Student: Here are the two sequences. The target, a MerR family transcriptional regulator from Bacillaceae, possibly only one domain of it: MHYYTKSQLAKKCNMPESTLHNRLDDFSEYFSPIEVNNQLYYKERDTYKLRVIQGMRTTKPAHSTSEIRKVLKEINKDFKKLDELEQFLNKIK
The starting binder, a nanobody: QVQLQESGGGLVQPGGSLRLSCAASGTSLLNGGNGWYRQAPGKERELVASINRYGSTNYAESVEGRFTISRDNVKNTLYLQMNSLKPEDTAMYYCRDGRTFSWGQGTQVTVSS

Predicted structure:
């Protein structure tokens, strides 16, 4: 499993740290970082959500918060399905 | 040190109302997305309502129209007004700070006749 600090995530998303901070705050209900030694770590798959947010904000016209939430909700549902499949595969081996 | 303290839970009849409060210290609720989550026995913790730094709100479908999230910036307190309560709203309710991802201890809401 690959985990990233906020700074590392910003580099991976090619995004300024201040912008990344704002995106995480604005859509925080769609992220579940872990805390280790007072430092927050994010999953590699969180980059997909951040790239979607940034992409939808930079269209003309920009997408609304409501539209972005719908997409993020579906992305998290898809990730949950993948996690369930992985758990099933681990059981039958 | 971030601390979140929920209060306002209790036992209420179906159709009743409760107002939950979450007092924060060590962080400002103004600076990030904040939310109320709930967990019923045997279920995963789920989002109930959130409010971002611009005041834009998000609600679970099951509570929309019945619950209202709000924030008092002076008191650094997050609220959840719960109206038209149903037995399925029975759960432990948690406040979360979206900046630090910290949780409160929770307050129990029980809706029963």
């Amino acid at each position: 499993m690959h985990y990233y600090t906020k700074s590392q995530l910003a580099k991976k998303c090619n995004m300024p740290e201040s912008t990344l901070h704002n995106r995480l705050d604005d859509f925080s209900e769609y992220f579940s970082p872990i805390e280790v030694n007072n430092q927050l770590y994010y999953k590699e798959r969180d980059t997909y959500k951040l790239r979607v947010i940034q992409g939808m904000r930079t269209t003309k016209p920009a997408h609304s918060t409501s539209e972005i939430r719908k997409v993020l909700k579906e992305i998290n549902k898809d990730f949950k399905k993948l996690d369930e499949l992985e758990q099933f595969l681990n059981k039958i081996k | 040190q971030v601390q979140l303290q929920e209060s306002g839970g209790g036992l209420v009849q179906p159709g009743g109302s409760l107002r939950l409060s979450c007092a924060a210290s060590g962080t400002s609720l103004l600076n990030g997305g904040n939310g109320w989550y709930r967990q019923a026995p045997g279920k995963e913790r789920e989002l109930v309502a959130s409010i971002n730094r611009y005041g834009s709100t998000n609600y679970a479908e099951s509570v929309e129209g019945r619950f209202t999230i709000s924030r008092d910036n002076v008191k650094n307190t997050l609220y959840l007004q719960m109206n038209s309560l149903k037995p399925e709203d029975t759960a432990m309710y948690y406040c979360r700070d979206g900046r630090t991802f910290s949780w409160g201890q929770g307050t129990q809401v029980t809706v029963s006749s």
Where does the nanobody sit?

Tutor: Mostly on a loop of the target, Ser28 to Pro33, and the helix residues beside it. In the binder's second CDR, Ser50 hydrogen-bonds to the target's Glu29, Arg53 forms a salt bridge with its Asp26, and Ser56 and Asn58 reach its Arg69. In the third CDR, Arg96 and Phe101 hold the loop itself. From the framework, Leu47 packs on the target's Glu29 and Glu44 pairs with its Lys80. Structures and binding verdicts alike are computed, not measured. Numbering simply runs along each chain, not by an antibody scheme.

Student: Trial 1 makes two mutations in the second CDR, Thr57Tyr and Asn58Lys. What was there?

Tutor: Thr57 hydrogen-bonds through its backbone to the target's Arg69. Asn58 packs on that arginine and hydrogen-bonds to the target's Glu29 and Tyr30. By the model, the double mutant is far less likely to bind, so the running best stays the starting design. No trustworthy placement emerges. Lys58 would put a positive charge near the target's positive Arg69, which may contribute.

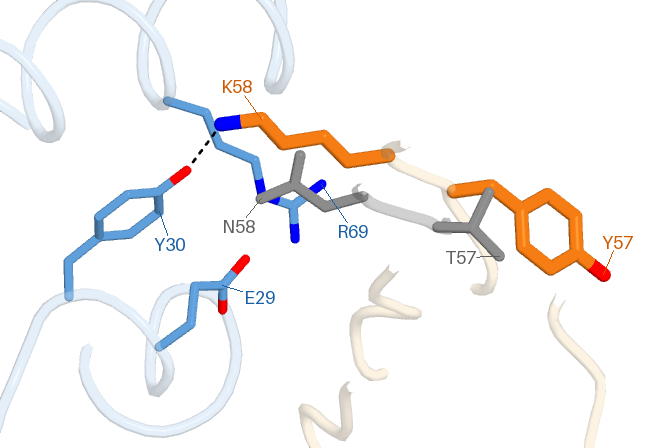
Asn58Lys and Thr57Tyr near the target's Glu29, Tyr30 and Arg69; old side chains gray, new ones orange, target residues blue. Throughout, dashed lines are the polar contacts of just the one model drawn; a bond that most other predictions lack is treated as absent in the text.

Student: Trial 2 pairs Asn52Thr with Thr57Phe, again in the second CDR.

Tutor: Asn52 only grazes the target's Asp26 and Arg69, while Thr57 offers Arg69 its backbone hydrogen bond. Predicted affinity is far lower, and the running best is unchanged. The model finds no dependable pose, and the old contacts, slight or made by backbone, don't explain so large a drop.

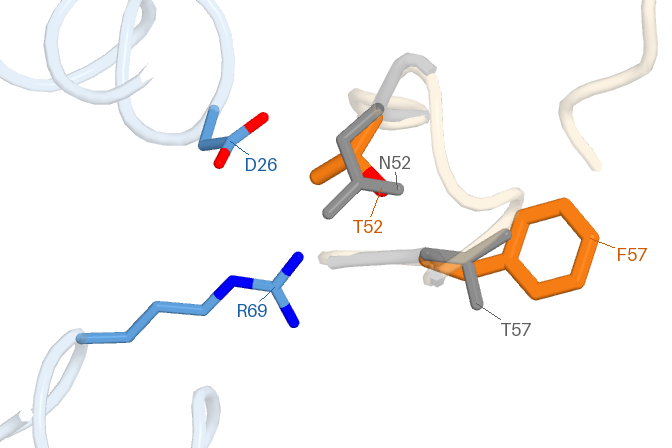
Asn52Thr and Thr57Phe, with the target's Asp26 and Arg69.

Student: In trial 3, Tyr54Arg in the second CDR comes with Gly98Thr in the third.

Tutor: Tyr54 lies near the target's Asp26 with little real contact; Gly98 sits just as lightly by its Asp25 and Ser28. The pair is expected to hurt badly, and it is dropped. The binding mode is lost in the prediction. An arginine near Asp26 sounds attractive, so perhaps the bulk added at Gly98 is the trouble, but the trial can't separate them.

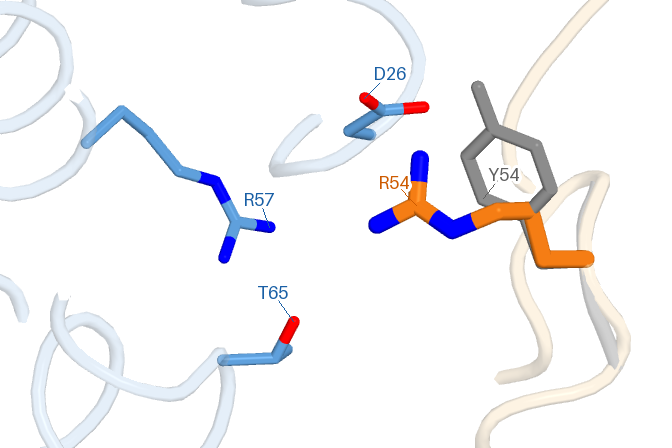
Tyr54Arg laid onto the earlier design's pose, with the target's Asp26, Arg57 and Thr65.

Student: Trial 4 combines Gly32Asn, in the first CDR, with Asn58Gly.

Tutor: Gly32 skims the target's Asp25. Asn58 has the larger role, with its hydrogen bonds to the target's Glu29 and Tyr30 and its packing on Arg69. This variant ranks far worse than the running best, which stands. No pose can be relied on. Glycine has no side chain to replace asparagine's contacts, a likely part of the loss.

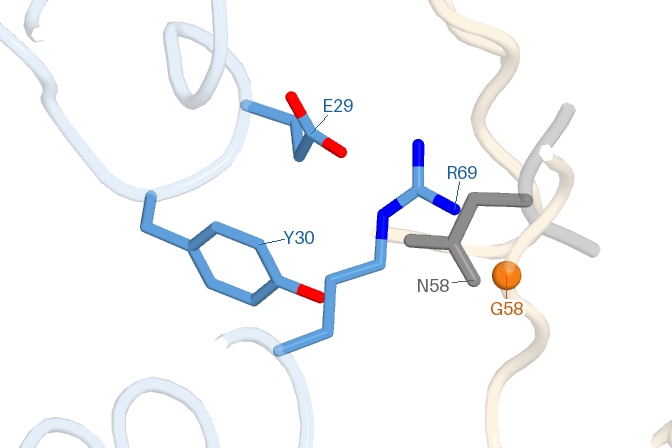
Asn58Gly beside the target's Glu29, Tyr30 and Arg69.

Student: Trial 5 takes Asn31Thr in the first CDR and Phe101Leu in the third.

Tutor: Asn31 is only loosely near the target's Asp25, whereas Phe101 packs on its Ser28, Phe31 and Pro33. The result is expected to be a much weaker binder, and neither mutation is kept. The model can't place it with confidence. Leucine is greasy too, but smaller and not aromatic, so it may fill this patch less well.

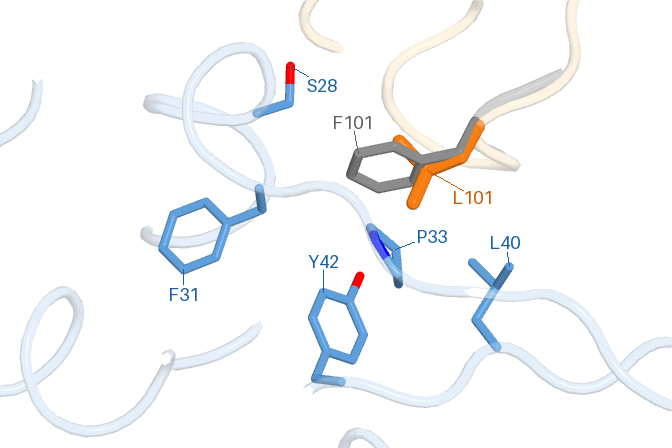
Phe101Leu and the target's Ser28, Phe31, Pro33, Leu40 and Tyr42.

Student: Trial 6 repeats Asn31Thr, now with Asn58Tyr.

Tutor: Asn31 has that same faint contact with the target's Asp25, and Asn58 its bonds to Glu29 and Tyr30 and its packing on Arg69. Once more the model makes binding far less likely, and the running best holds. The complex has no settled arrangement. Tyrosine is much bulkier than asparagine and lacks its amide, which may not suit this spot.

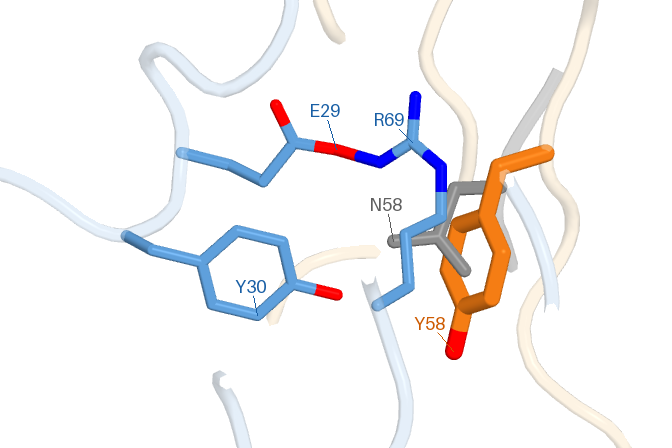
Asn58Tyr near the target's Glu29, Tyr30 and Arg69.

Student: Trial 7 is Arg53Lys in the second CDR plus Thr100Pro in the third. Lysine keeps the charge, doesn't it?

Tutor: It does. Arg53 forms a salt bridge with the target's Asp26, and packs on and hydrogen-bonds to its Asn22; Thr100 merely brushes the target's Leu40. Even so, predicted affinity is far lower, and the design isn't carried forward. The pose falls apart in the model. Lysine has fewer hydrogen-bonding groups than arginine, and proline stiffens the backbone; either could matter.

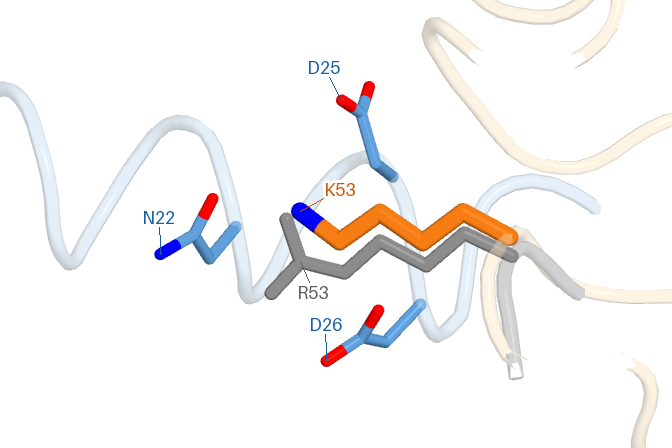
Arg53Lys laid onto the earlier design's pose, with the target's Asn22, Asp25 and Asp26.

Student: Trial 8 brings in Ser56Phe and Gly98Pro.

Tutor: Ser56, in the second CDR, hydrogen-bonds to the target's Arg69. Gly98, in the third, lies close to its Asp25 and Ser28 without firm contact. The change is expected to hurt greatly, so the starting design remains the running best. No reliable interface is left to inspect. Phenylalanine's side chain can't replace serine's hydrogen bond, one plausible cause beside the rigid proline.

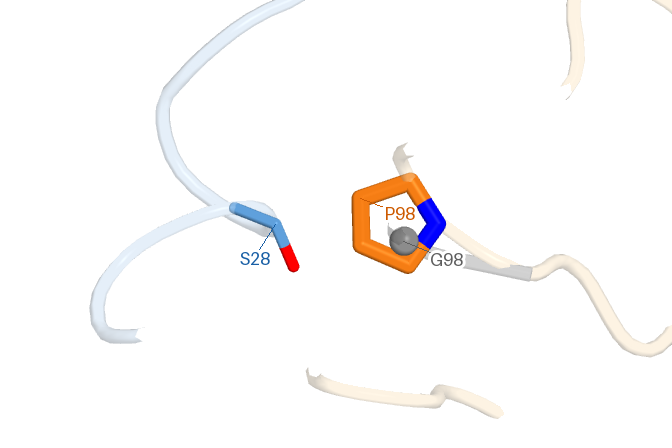
Gly98Pro laid onto the earlier design's pose, with the target's Ser28.

Student: Trial 9 swaps two arginines for lysines, Arg53Lys and Arg96Lys.

Tutor: Arg53 holds the target's Asn22 and Asp26. Arg96, in the third CDR, hydrogen-bonds to the backbone of the target's Ser28 and Phe31. The double swap ranks far worse and is set aside. Again the model commits to no pose. Charge is preserved at both sites, so charge alone is probably not enough; arginine's extra hydrogen-bonding capacity may count.

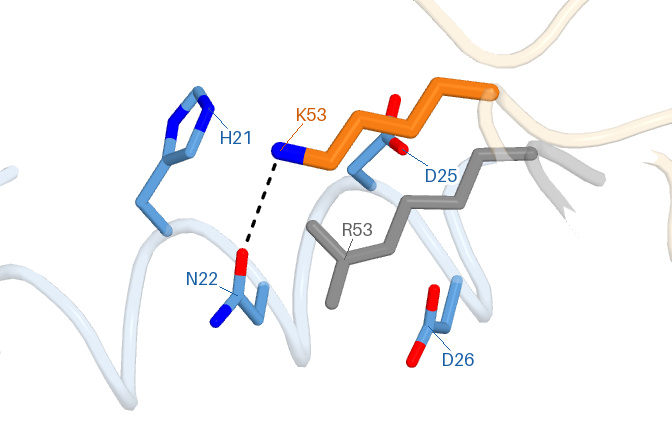
Arg53Lys near the target's His21, Asn22, Asp25 and Asp26.

Student: Trial 10 puts two serines in the first CDR, Leu30Ser and Gly33Ser.

Tutor: Leu30 has no steady contact with the target, and Gly33 barely meets its Asp25 and Ser28. This version is more likely to bind, by the model, and becomes the running best with both mutations. Ser33 now hydrogen-bonds to the target's Glu29 and, through its backbone, to Asp25 and Ser28. Ser56 also adds a backbone bond to Arg69. A small polar side chain seems to suit position 33, though Leu30Ser may share the credit.

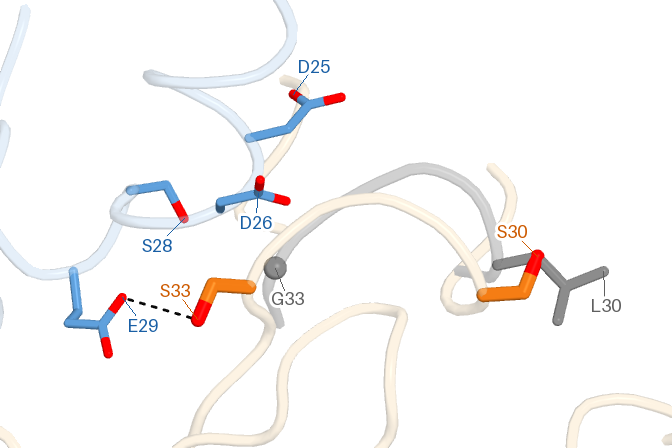
Gly33Ser and Leu30Ser, with the target's Asp25, Asp26, Ser28 and Glu29.

Student: Trial 11 takes Ser33Gly, back to the original residue, along with Asn52Thr.

Tutor: Ser33 has the bonds just described, to the target's Asp25, Ser28 and Glu29; Asn52 only skirts its Asp26, Thr65 and Arg69. The pair is expected to be a weaker binder, and the running best keeps Ser33 and Asn52. Gly33 returns to glancing contact, Thr52 still touches little, and Ser56 loses its backbone bond to Arg69. Losing the serine's hydrogen bonds is the likelier reason.

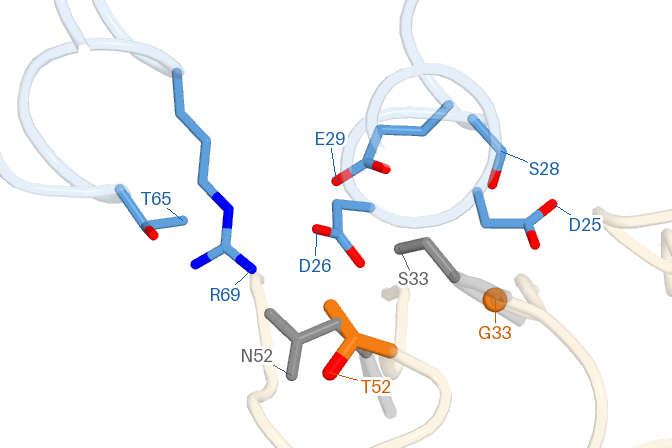
Ser33Gly and Asn52Thr, with the target's Asp25, Asp26, Ser28, Glu29, Thr65 and Arg69.

Student: Trial 12 joins Asn58Tyr to Phe101Gly.

Tutor: Asn58 still hydrogen-bonds to the target's Glu29 and Tyr30 and packs on Arg69. Phe101 now packs on its Leu40 as well as Ser28, Phe31 and Pro33. Predicted affinity falls a long way, and both mutations are discarded. No credible pose survives. Glycine removes the whole aromatic ring from a greasy patch, a probable contributor.

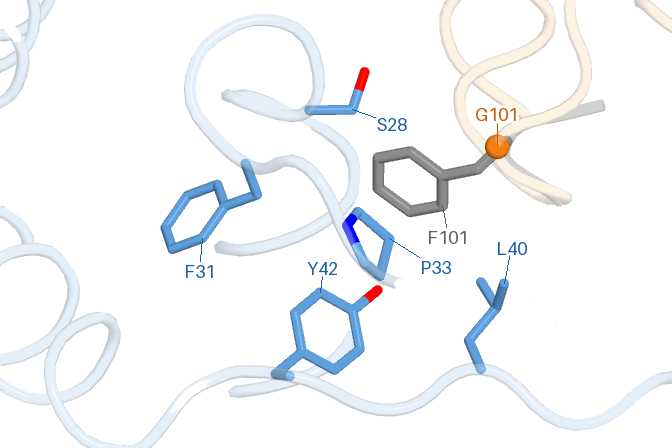
Phe101Gly and the target's Ser28, Phe31, Pro33, Leu40 and Tyr42.

Student: Trial 13 tries Tyr54Arg again, this time with Asn58Asp.

Tutor: Tyr54 is only lightly near the target's Asp26, and Asn58 has its usual ties to Glu29, Tyr30 and Arg69. The design ranks worse, so the running best stays put. Yet there are gains: Arg54 forms a salt bridge with the target's Asp26, and Asp58 forms one with its Lys73 while still packing on Arg69. But Asp58 loses the bonds to Glu29 and Tyr30, and its negative charge probably sits poorly near Glu29.

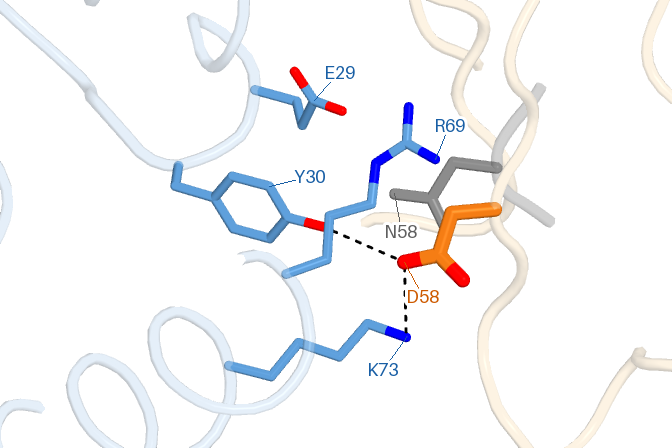
Asn58Asp, with the target's Glu29, Tyr30, Arg69 and Lys73.

Student: Trial 14 keeps Asn58Asp but partners it with Gly32Arg in the first CDR.

Tutor: Gly32 grazes the target's Asp25; Asn58 is as before. By the model this is less likely to bind, and it isn't adopted. Arg32 packs on the target's Asp25, and Ser33 gains hydrogen bonds to the backbone of Asp25 and Asp26. Asp58 again trades its bonds to Glu29 and Tyr30 for a salt bridge with Lys73, apparently a poor exchange.

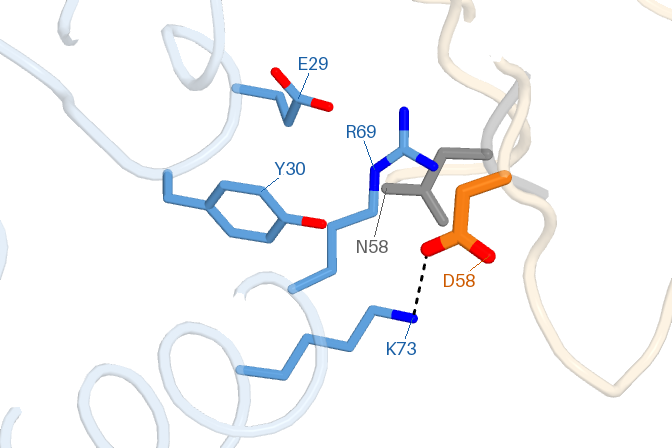
Asn58Asp beside the target's Glu29, Tyr30, Arg69 and Lys73.

Student: Trial 15 is Leu29Ser in the first CDR and Thr57Met in the second.

Tutor: Leu29 has no steady target contact, and Thr57 gives only its backbone bond to the target's Arg69. The pair is expected to help, and both mutations join the running best. Met57 keeps that backbone bond, and Ser29 still touches nothing steadily. Ser33 shifts, gaining hydrogen bonds to the target's Asp25 but losing those to Glu29 and its backbone bond to Ser28. The contacts don't show which mutation matters, or why.

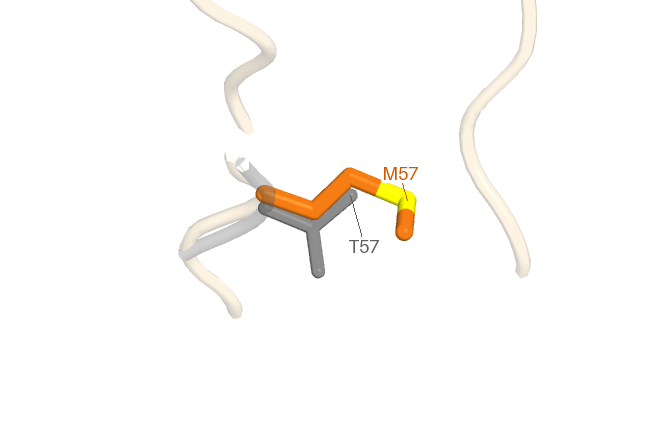
Thr57Met, with no target residue close enough to be drawn.

Student: Trial 16 makes two serines in the third CDR, Arg96Ser and Gly98Ser.

Tutor: Arg96 hydrogen-bonds to the backbone of the target's Ser28 and Phe31, and Gly98 lies lightly against its Leu24, Asp25 and Ser28. This one is expected to be a far weaker binder, and the running best is untouched. The model gives no firm pose. Serine is shorter and uncharged, so it probably can't replace arginine's hold on the loop.

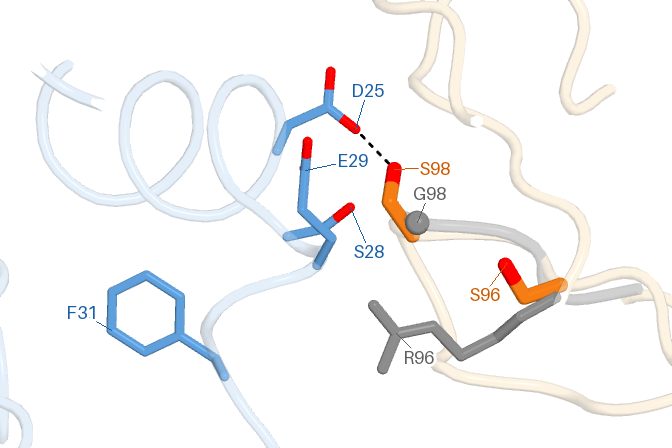
Arg96Ser and Gly98Ser, with the target's Asp25, Ser28, Glu29 and Phe31.

Student: Trial 17 returns to the first CDR with Ser30Leu and Ser33Asn.

Tutor: Ser30 has no steady contact, while Ser33 packs on the target's Asp25 and hydrogen-bonds to it and to Ser28. The new version ranks better and becomes the running best. Asn33 keeps the packing and the backbone bond to Asp25, and its side chain hydrogen-bonds to Ser28, Glu29 and the backbone of Asp25 and Asp26. Its larger polar group may explain the gain, but Leu30, still without steady contact, changed too.

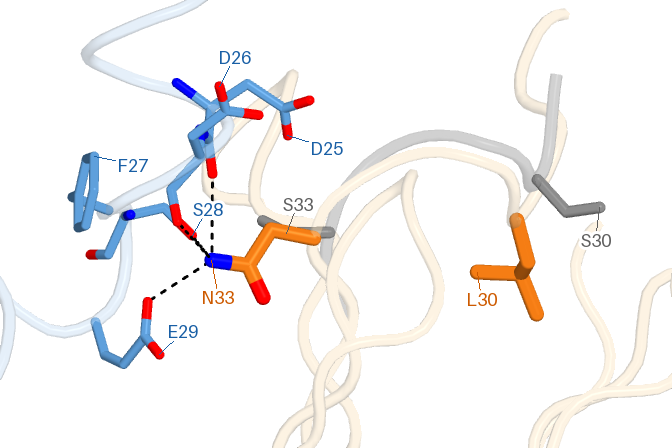
Ser33Asn and Ser30Leu, with the target's Asp25, Asp26, Phe27, Ser28 and Glu29.

Student: Trial 18 sets Ser50Gly beside Arg96Ser.

Tutor: Ser50 hydrogen-bonds to and packs on the target's Glu29, and Arg96 grips the backbone of Ser28 and Phe31. Predicted affinity is far lower, and the mutations go no further. The binder moves to a different pose, with Gly50 near the target's Leu85, Phe88 and Leu89 and Ser96 near its Leu82, all weak contacts. Two polar anchors are gone, which may be why the original site no longer holds it.

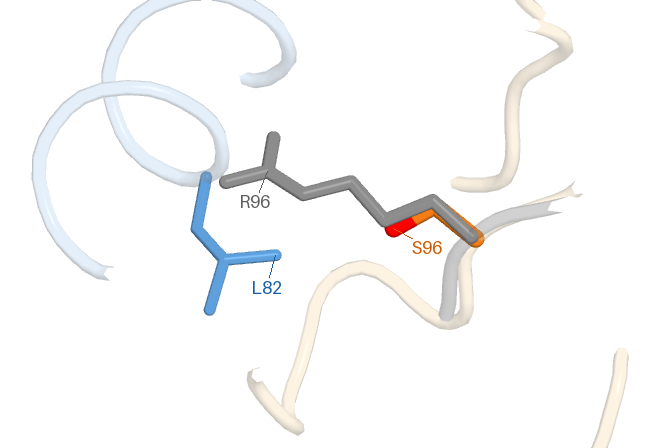
Arg96Ser in the new pose, with the old binder laid on and the target's Leu82.

Student: Trial 19 has Arg96Phe and Thr100Ala.

Tutor: Arg96 still bonds to the backbone of the target's Ser28 and Phe31, and Thr100 barely reaches its Leu40. The model makes this far less likely to bind, so the running best stands. Phe96 packs on Ser28, but its side chain can't hydrogen-bond as arginine's did. Phe101 loses its packing on Ser28, while Arg99 gains a backbone bond to Asp25, evidently not enough to compensate.

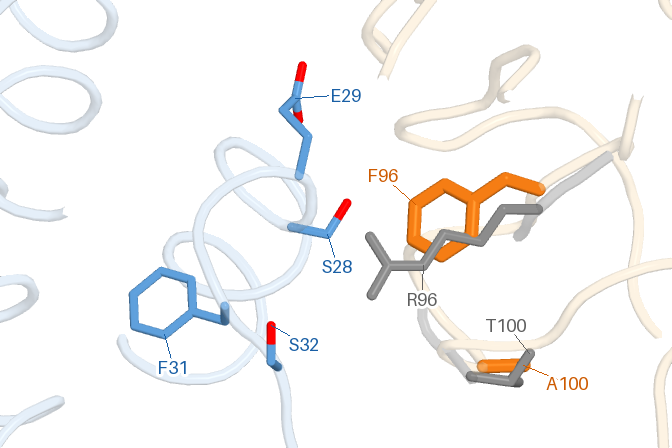
Arg96Phe and Thr100Ala, with the target's Ser28, Glu29, Phe31 and Ser32.

Student: So which design finishes best?

Tutor: The one from trial 17. It differs from the start by Leu29Ser, Gly33Asn and Thr57Met, with Leu30 restored, and it ranks far better than the start in the predictions. Final nanobody: QVQLQESGGGLVQPGGSLRLSCAASGTSSLNGNNGWYRQAPGKERELVASINRYGSMNYAESVEGRFTISRDNVKNTLYLQMNSLKPEDTAMYYCRDGRTFSWGQGTQVTVSS

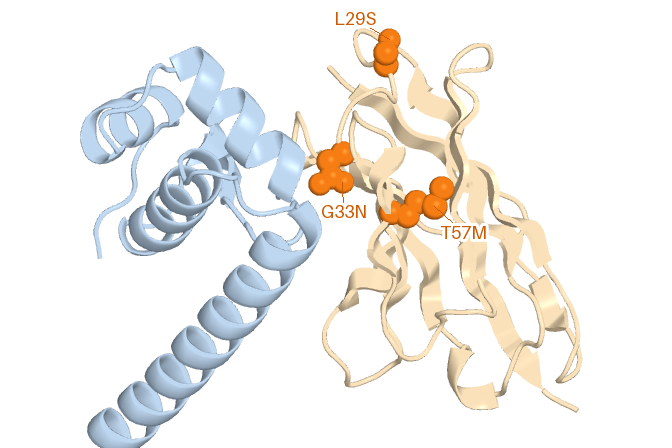
The whole final complex, target pale blue and binder pale orange, with side chains that differ from the start as orange spheres.

Student: What does this target want from a binder?

Tutor: The predictions favor a polar grip on the target's loop and its acidic neighbors, plus one aromatic anchor. At binder position 33, a small polar side chain, asparagine or serine, looks better than glycine. Position 58 favors asparagine: lysine, glycine, tyrosine and aspartate all appear in losing pairs. Position 96 favors arginine, since lysine, serine and phenylalanine all fare badly there, and position 53 seems to prefer arginine to lysine. Position 101 wants phenylalanine against the target's greasy patch, not leucine or glycine.

Student: And what should I avoid?

Tutor: Adding bulk at Gly98, where threonine, proline and serine all sit in losing designs, and aromatics at 57, where methionine is tolerated. Keeping Ser50 and Ser56 also looks prudent, though each was tested only once. A new salt bridge is no guarantee either, as Asp58 shows. Hold all this loosely: every trial changed two residues, so no single mutation is cleanly isolated, and whether any of these designs really binds remains unknown.